Designing an antibody against a YlxR domain-containing protein

An arginine on a helix is the landmark of this site on a YlxR domain-containing protein, and both chains of the starting antibody Fv reach toward it. Beside it lie strands and loops with further basic residues. All structures and binding changes here are computed, and none has been measured in the lab.

Target sequence: MKKRKIPMRKDLLTDTMQPKKELVRIVIDKEKNVSVDPTGKKAGRGAYVSLDPTKIKVAKEKHILDRSLGAKVPDGFYDELYSYVDHQKARKELFGDK

Starting antibody: VH: QVQLQESGPGLVKPSETLSLTCTVSGGSISDGDYSWGWIRQPPGKGLEWIGSISATGYKDYNPSLKSRVTISVDTSKNQFSLKMNSMTAADTAVYYCARVRLRDLDSDDEDDGDYIDYWGQGTLVTVSS VL: QSALTQPPSVSGAPGQRVAISCTGSSAIDDVIGGVHWYQQLPRTAPKLLIYGSNKRPSGVPDRFSGSQSGTSASLVITGLQPEDEADYFCQSRVLFRGPGVFGTGTKVTVL

Backbone model:
């Protein structure tokens, strides 16, 4: 019997494969704009990070997203990403996986 | 078919600046799936990554060389270039340009990017008085 | 240390199997992500041989294969041919160390 494969993506914060649903998608579009993609449906090249606000601060210092996306990622986006990830982590802790 | 060709002087005096250009044919340097790199190999030795540049101008340099390296791209000429300041005899090497396939981060598989899929033929640069 | 460690040389007779390892030099320098392999024939540029640890580009014979287990990768050449006498380099990313790094290189000698 073939077991259904859980979608996996590389978490850029740990460089490990993680379930896609545990990750936040970041997308760079054809105009080179970077944004958070909560639904996973935005067009463009995607990258994934775990819900770890402390590691987002490290990623900003080391420009981890820039290399992986092949584009300059503004510091303002790293700050936006931090806020989003911090909020999503807090929501998950309060409401569980609902 | 993509081809890469290095051009520039084969001889550089000590303390001077190396300037190399790589011309890309059979493909577009503006393709966001790729970055464009420089690698060197001293005679009889291994490969050393110098750095890369994306079509949007993002630069990723070897930290040990960063202070004297500049890589630039000219999308209108389908070219990218290397400048390396303060050349010494230790910089004598064959210099390669390269196309780097970026990672496909939307994939279920392990990372299958950040590899060089095409190399230039290389150009020997000798640093000598 | 940022280099990936490979044996300096391996050798085999025609038709034999040789294997080349590629490992991080310390726990901090563990191999991360896919490992790529390049073949450099004498006095030529390197060419892509294996990417993503085990994938062959078009035109590479199936006697070349790659694998990865944890922090170590291996290139295997079966049915060794005289034309396989070359230098072989692995390459991968090392987290937090800038662009990718190359292995120290392995000379394959065909006896």
């Amino acid at each position: 019997m073939k077991k259904r494969k859980i979608p996996m993506r590389k978490d850029l914060l740990t460089d490990t494969m993680q379930p896609k649903k545990e990750l936040v998608r970041i997308v760079i579009d054809k105009e080179k704009n970077v944004s958070v993609d909560p639904t996973g449906k935005k067009a463009g090249r995607g990258a994934y990070v775990s819900l770890d606000p402390t590691k987002i601060k490290v990623a900003k210092e080391k420009h981890i997203l820039d290399r992986s996306l092949g584009a300059k990622v503004p510091d303002g986006f790293y700050d936006e990403l931090y806020s989003y990830v911090d909020h999503q982590k807090a929501r998950k802790e309060l409401f569980g996986d609902k | 078919q993509v081809q890469l060709q290095e051009s520039g002087p084969g001889l550089v005096k000590p303390s001077e600046t190396l300037s190399l250009t790589c011309t890309v044919s059979g493909g577009s340097i503006s393709d966001g799936d790729y970055s464009w790199g420089w690698i060197r190999q001293p005679p009889g030795k291994g490969l050393e990554w110098i750095g890369s540049i994306s079509a949007t101008g993002y630069k990723d340099y070897n930290p040990s060389l960063k202070s004297r390296v500049t890589i630039s791209v000219d999308t209108s000429k389908n070219q990218f270039s290397l400048k390396m300041n303060s050349m010494t005899a230790a910089d004598t090497a064959v210099y390669y340009c390269a196309r780097v396939r970026l990672r496909d981060l939307d994939s279920d598989d392990e990372d299958d990017g950040d590899y060089i899929d095409y190399w230039g033929q290389g150009t020997l640069v000798t640093v000598s008085s | 240390q940022s280099a990936l460690t490979q044996p300096p040389s391996v050798s085999g007779a025609p038709g034999q199997r040789v294997a080349i390892s590629c490992t991080g030099s310390s726990a901090i320098d563990d191999v991360i992500g896919g490992v790529h392999w390049y073949q450099q024939l004498p006095r030529t540029a390197p060419k892509l041989l294996i990417y993503g640890s085990n994938k062959r580009p078009s035109g590479v014979p199936d006697r070349f294969s790659g694998s990865q287990s944890g922090t170590s990768a291996s290139l295997v050449i079966t049915g060794l041919q005289p034309e396989d006498e070359a230098d072989y380099f692995c390459q991968s990313r090392v987290l937090f160390r800038g662009p990718g790094v190359f292995g120290t290189g392995t000379k394959v000698t065909v006896l």

The prefixes H: and L: mark the antibody's heavy and light chains, and residues without a prefix, such as that arginine, Arg67, are the target's. Numbering is sequential along each chain. Each round changes the parent sequence, meaning the best design so far.

Q: H:Asp33, in CDR-H1, grazes Arg45 on a target strand. Predict the consequence of H:D33R for target engagement.

A: Probably weaker engagement, so the parent sequence stays. The variant has no reliable modelled placement on the target. A positive charge beside Arg45 plausibly causes repulsion.

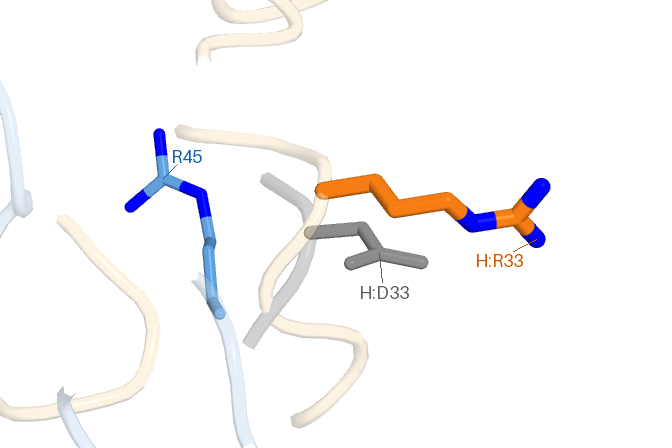
H:D33R near Arg45, with the old side chain gray, the new one orange and the target's residues blue. Here and below, any dashes link polar atoms that lie close in one sampled model; the text follows the consensus of the predictions, so the two can differ.

Q: H:Asp60, in CDR-H2, forms a salt bridge with Arg67. What happens to affinity when H:D60L is introduced?

A: Predicted affinity falls, and the change is dropped. The binding arrangement becomes uncertain. Leucine cannot pair with arginine's charge, which may be the cost.

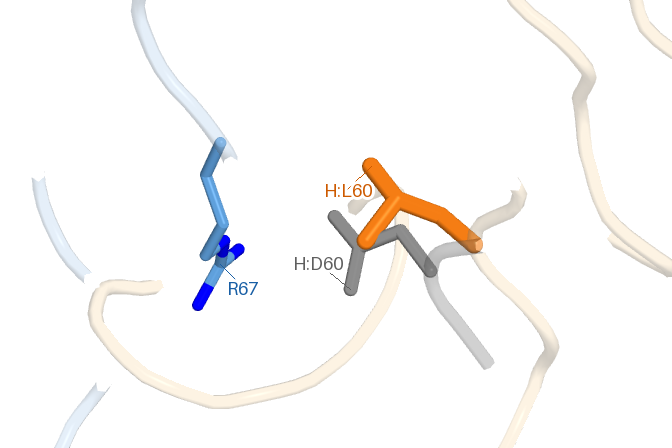
H:D60L beside Arg67.

Q: H:Ser54, in CDR-H2, touches Gly70 and hydrogen-bonds to its backbone. H:Leu105, in CDR-H3, rests against Leu12, Ala47 and Ser68. State whether H:S54L with H:L105Y is favourable or unfavourable for binding.

A: Favourable, by prediction, and both changes enter the parent sequence. H:Leu54 gives up the hydrogen bond and leans on Arg67. H:Tyr105 keeps the old contacts and adds Lys10, which H:Arg103 now also lies against, though some contacts elsewhere disappear. The larger side chains may cover the surface better, but this round cannot divide the credit.

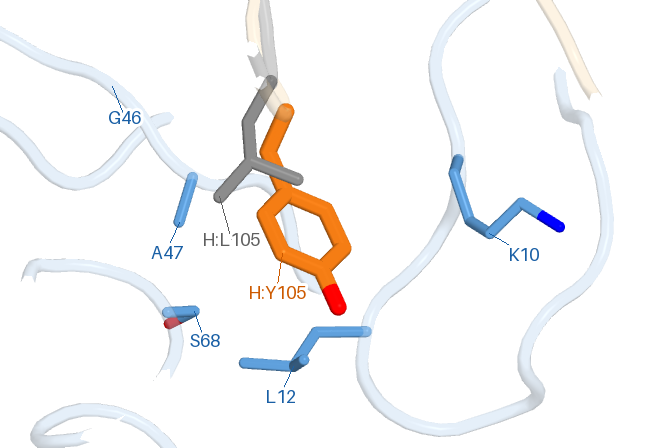
H:L105Y among Lys10, Leu12, Ala47 and Ser68.

Q: H:Gly32, in CDR-H1, makes a backbone hydrogen bond to Arg45. H:Tyr58, in CDR-H2, lies across His63, Asp66 and Arg67. Is H:G32N with H:Y58A good or bad news for binding?

A: Bad news: predicted binding suffers, and neither is kept. H:Asn32 preserves the hydrogen bond and reaches Gly70, while H:Ala58 touches only Asp66. Losing the ring's cover over the helix is a likely cause, though the glycine replacement may contribute.

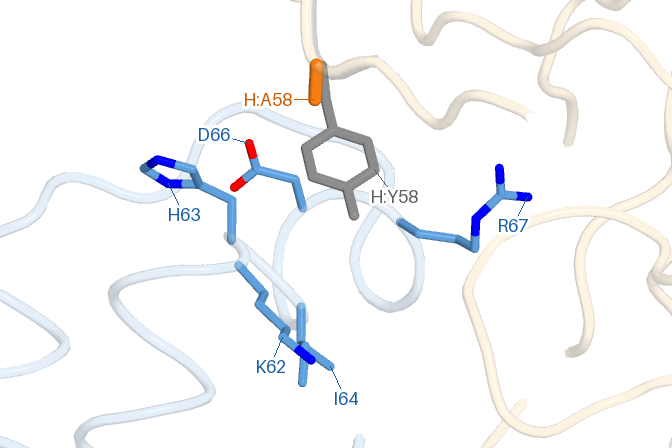
H:Y58A facing His63, Asp66 and Arg67.

Q: H:Ser107, in CDR-H3, only brushes Met8, Arg9 and Met17. Predict the consequence of H:S107D for target engagement.

A: Probably weaker engagement, so serine stays. The aspartate skims Met8 and Arg9 without forming a salt bridge, and H:Glu110 loses touch with Met17. Another acid between H:Asp106 and H:Asp108 may disturb the loop.

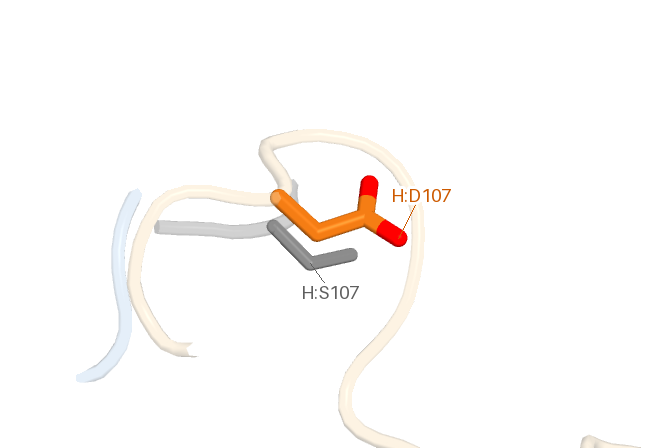
H:S107D, with no target residue close enough to be drawn.

Q: H:Glu110, further along CDR-H3, rests on Met17. What happens to affinity when H:E110P is introduced?

A: Predicted affinity rises sharply, and the change joins the parent sequence. Proline keeps the Met17 contact and gains a backbone hydrogen bond to Lys10, although L:Arg93 now sits near that like charge. Proline's ring restricts the backbone and may hold the loop in a shape that suits the target.

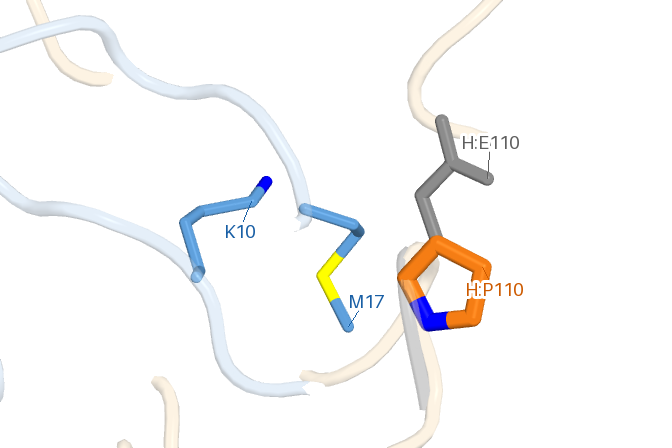
H:E110P beside Lys10 and Met17.

Q: H:Asp106, in CDR-H3, forms a salt bridge with Arg25 and hydrogen-bonds to Tyr48 and the backbone of Gly46. Its own backbone bonds to Arg9. State whether H:D106M is favourable or unfavourable for binding.

A: Strongly unfavourable in the prediction, so aspartate stays. No dependable complex emerges. Methionine has neither the charge nor the oxygen atoms for this polar network, which probably anchors the loop.

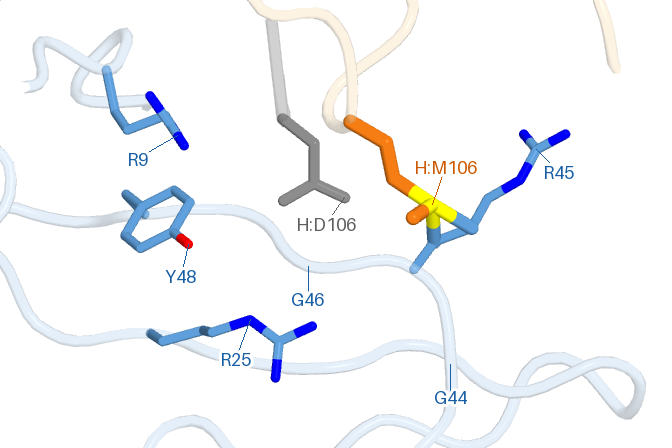
H:D106M among Arg9, Arg25, Gly46 and Tyr48.

Q: L:Arg93, in CDR-L3, forms a salt bridge with Asp15 and lies near the positive Lys10. Is L:R93Y good or bad news for binding?

A: Neutral news: predicted binding is about the same, and the parent sequence stands. Tyrosine settles against Arg67, and L:Phe96 reaches Lys62. The new contacts and relief from repulsion may offset the lost salt bridge.

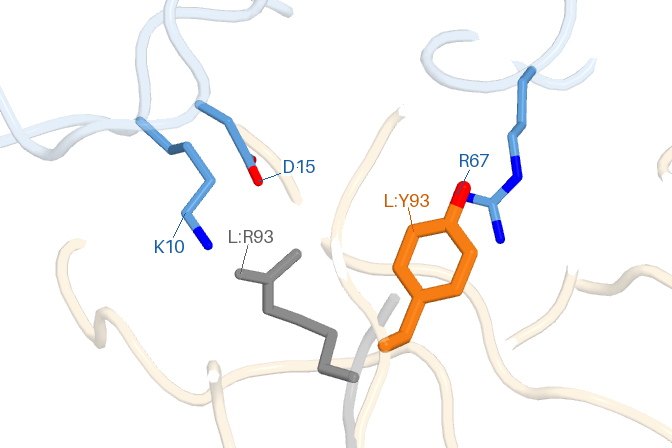
L:R93Y with Lys10, Asp15 and Arg67.

Q: H:Arg103, in CDR-H3, lies against Lys10 despite their like charges. L:Phe96, in CDR-L3, just grazes Leu12. Predict the consequence of H:R103Q with L:F96H for target engagement.

A: Probably much weaker engagement, and both are discarded. H:Gln103 leaves Lys10 and makes a backbone hydrogen bond to Arg45, while L:His96 touches Ile64. These contacts do not explain so large a loss, and either change could be responsible.

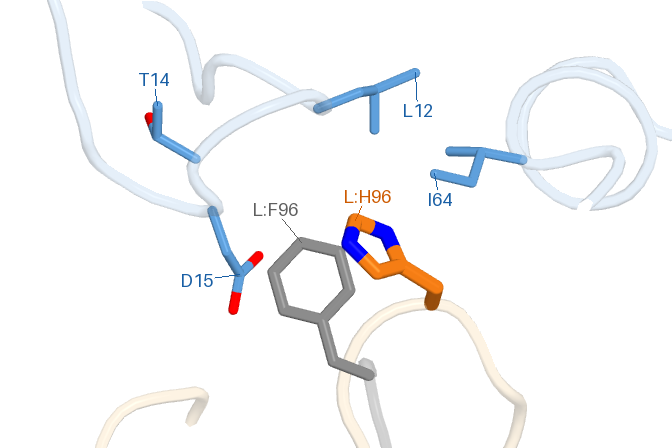
L:F96H near Leu12, Thr14, Asp15 and Ile64.

Q: With proline now at H:110, H:Ser107 still only brushes Met8, Arg9 and Met17. What happens to affinity when H:S107D is introduced into this parent sequence?

A: Predicted affinity falls steeply, and serine stays again. Aspartate remains at the fringe of Met8 and Arg9, while H:Arg103 gains a backbone hydrogen bond to Arg45. The contacts leave the drop unexplained, but losses in both backgrounds suggest that the loop tolerates this acid poorly.

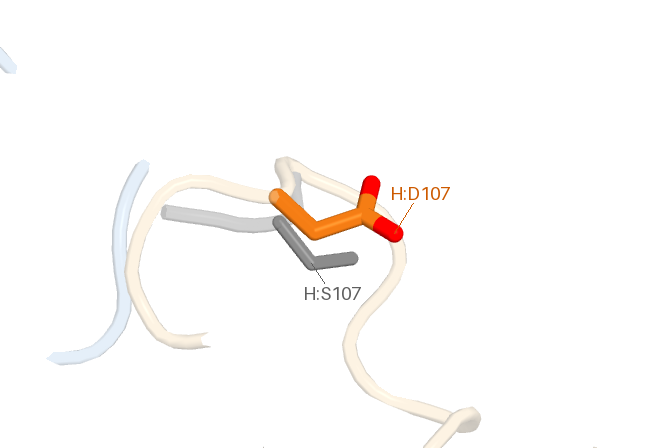
H:S107D in the proline-containing loop, with no target residue near enough to be drawn.

Q: H:Gly32 bonds to Arg45 through its backbone, and H:Asp108, in CDR-H3, lightly touches Met8, Arg9 and Met17. State whether H:G32D with H:D108M is favourable or unfavourable for binding.

A: Predicted to be very unfavourable, so neither is kept. H:Asp32 retains the backbone bond, and H:Met108 lies against Pro7 and Met8. CDR-H2 gains a hydrogen bond to Gly70 but loses contact with His63 and Ala71. Replacing a flexible glycine or removing an acid near Arg9 could each be costly, and the two cannot be separated here.

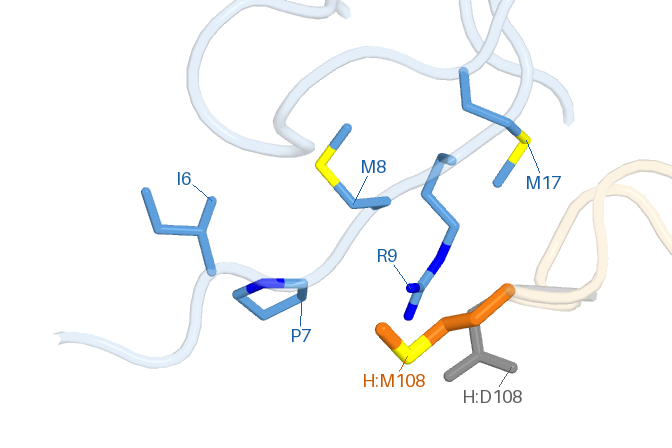
H:D108M near Pro7, Met8, Arg9 and Met17.

Q: H:Tyr58 covers His63, Asp66 and Arg67. Is H:Y58W good or bad news for binding?

A: Neutral news: predicted binding holds about steady, and tyrosine stays. Tryptophan keeps the Arg67 contact and hydrogen-bonds to the backbone at Lys62 and His63, but the salt bridge from H:Asp60 to Arg67 is lost. Either ring seems to suit the helix, with gains and losses perhaps cancelling.

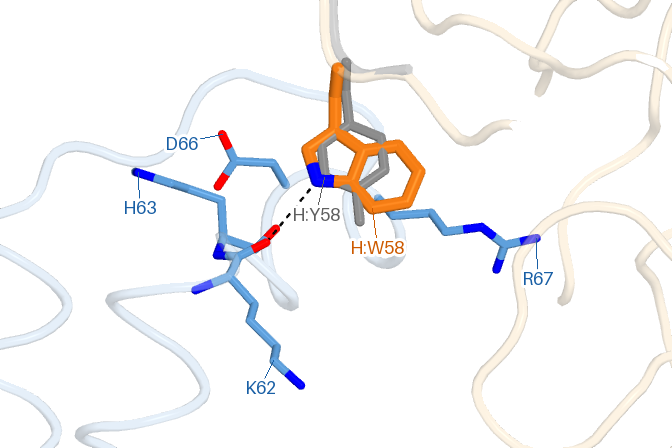
H:Y58W against Lys62, His63, Asp66 and Arg67.

Q: H:Tyr105 nestles among Lys10, Leu12, Ala47 and Ser68. Predict the consequence of H:Y105F for target engagement.

A: Probably much weaker engagement, so tyrosine is retained. Phenylalanine touches the same residues, though H:Tyr58 slips off Arg67 and H:Arg103 gains a backbone bond to Arg45. The hydroxyl appears to matter, yet no modelled hydrogen bond from it explains why.

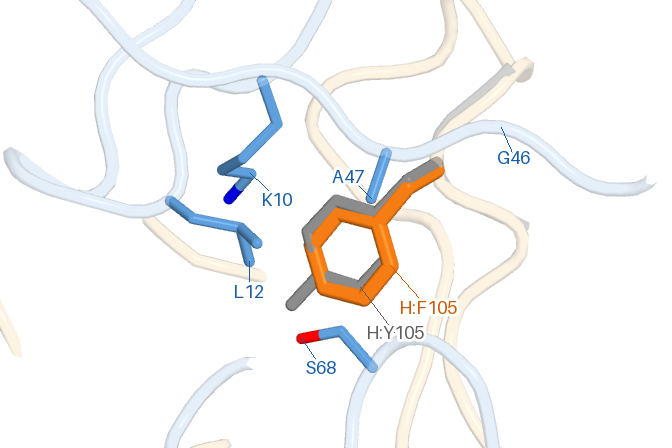
H:Y105F among Lys10, Leu12, Ala47 and Ser68.

Q: H:Ser35, in CDR-H1, has no lasting contact with the target, while H:Tyr105 sits among Lys10, Leu12, Ala47 and Ser68. What happens to affinity when H:S35D and H:Y105R are introduced together?

A: Predicted affinity falls heavily, and both are dropped. The antibody cannot be placed with any certainty. Arginine may fit poorly beside Lys10 and the nonpolar Leu12, but the new aspartate could also unsettle the antibody's own structure.

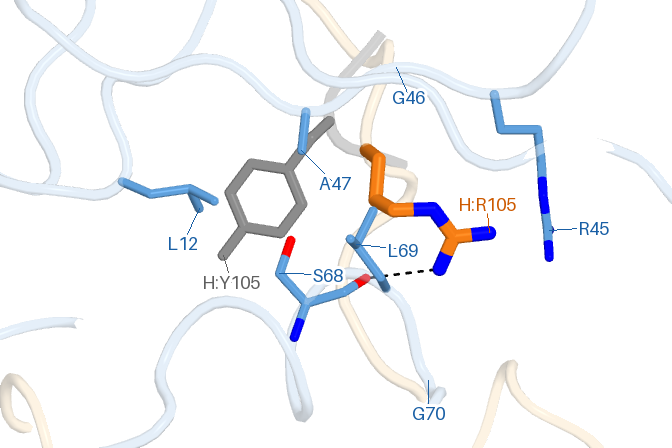
H:Y105R near Leu12, Arg45, Ala47 and Ser68.

Q: In the current parent sequence, H:Asp33 forms a salt bridge with Arg45. State whether H:D33F is favourable or unfavourable for binding.

A: Favourable, as modelled, and the change is carried forward. Phenylalanine lies against Arg45. An aromatic face can engage arginine's flat, charged tip or its aliphatic stem, which may be worth more than the salt bridge. Unlike the arginine tried here earlier, it brings no repelling charge.

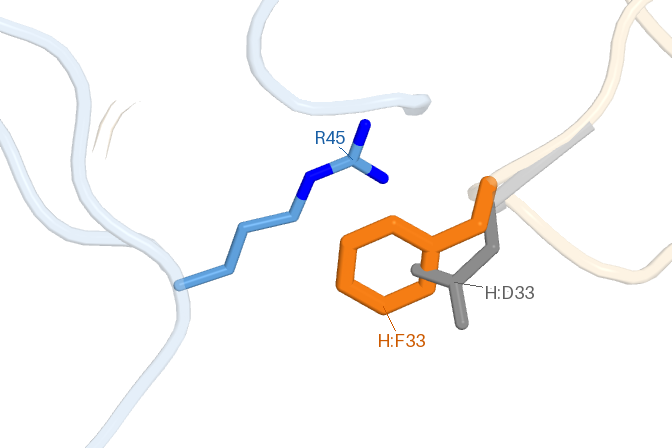
H:D33F against Arg45.

Q: H:Tyr105 still contacts Lys10, Leu12, Ala47 and Ser68. Is H:Y105L, which restores the starting residue, good or bad news for binding?

A: Bad news: predicted binding suffers greatly, and tyrosine stays. The variant finds no convincing position on the target. Together with the phenylalanine result, this suggests that the spot needs both tyrosine's ring and its hydroxyl. It also hints that H:L105Y contributed to the earlier paired gain, although the background has since changed.

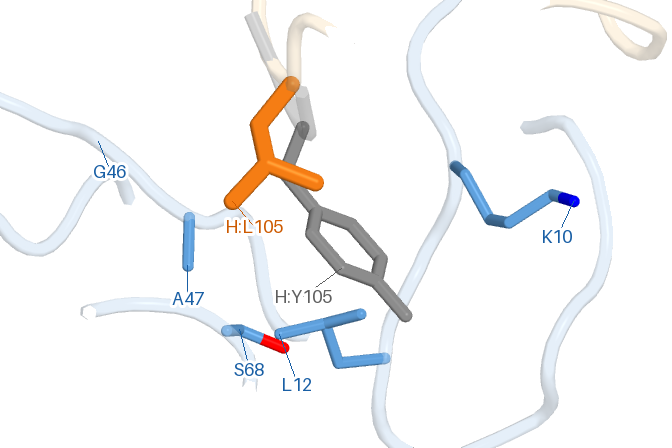
H:Y105L with Lys10, Leu12, Ala47 and Ser68.

The best design overall carries H:D33F, H:S54L, H:L105Y and H:E110P, with the light chain unchanged. Its interface is modelled with confidence, and it is predicted to bind far better than the starting antibody.

Final antibody: VH: QVQLQESGPGLVKPSETLSLTCTVSGGSISDGFYSWGWIRQPPGKGLEWIGSILATGYKDYNPSLKSRVTISVDTSKNQFSLKMNSMTAADTAVYYCARVRLRDYDSDDPDDGDYIDYWGQGTLVTVSS VL: QSALTQPPSVSGAPGQRVAISCTGSSAIDDVIGGVHWYQQLPRTAPKLLIYGSNKRPSGVPDRFSGSQSGTSASLVITGLQPEDEADYFCQSRVLFRGPGVFGTGTKVTVL

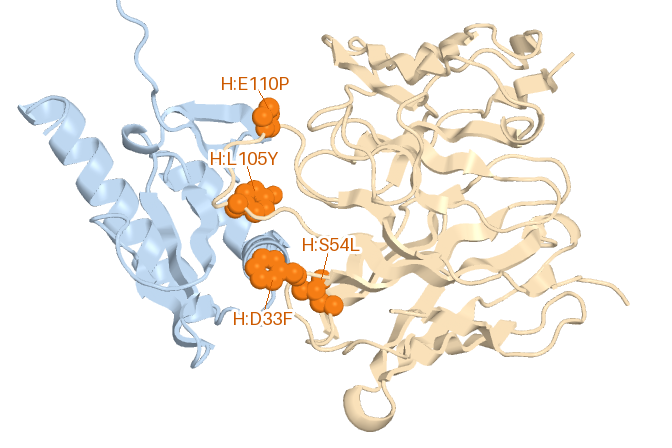
The whole final complex, with the target pale blue, the antibody pale orange and the side chains that differ from the start as orange spheres.

The predictions favour a binder anchored through CDR-H3. They call for aspartate at H:106 to meet Arg25, Gly46 and Tyr48, tyrosine at H:105 among Lys10, Leu12, Ala47 and Ser68, and proline at H:110 beside Lys10 and Met17. Around this core they favour aromatic rings against the target's arginines: phenylalanine at H:33 for Arg45, and tyrosine or tryptophan at H:58 for Arg67. H:Leu54 also covers Arg67, though its contribution was never isolated. L:93 accepts either arginine or tyrosine.

The changes predicted to hurt on their own are arginine at H:33, leucine at H:60, phenylalanine or leucine at H:105, methionine at H:106 and aspartate at H:107. H:Gly32, H:Ser35, H:Arg103, H:Asp108 and L:Phe96 were replaced only in losing pairs, so keeping them is a precaution. Although the site is rich in positive charge, the predictions favour an acid where it has well-placed partners, as at H:106, and give no support to adding acids merely because basic residues lie nearby.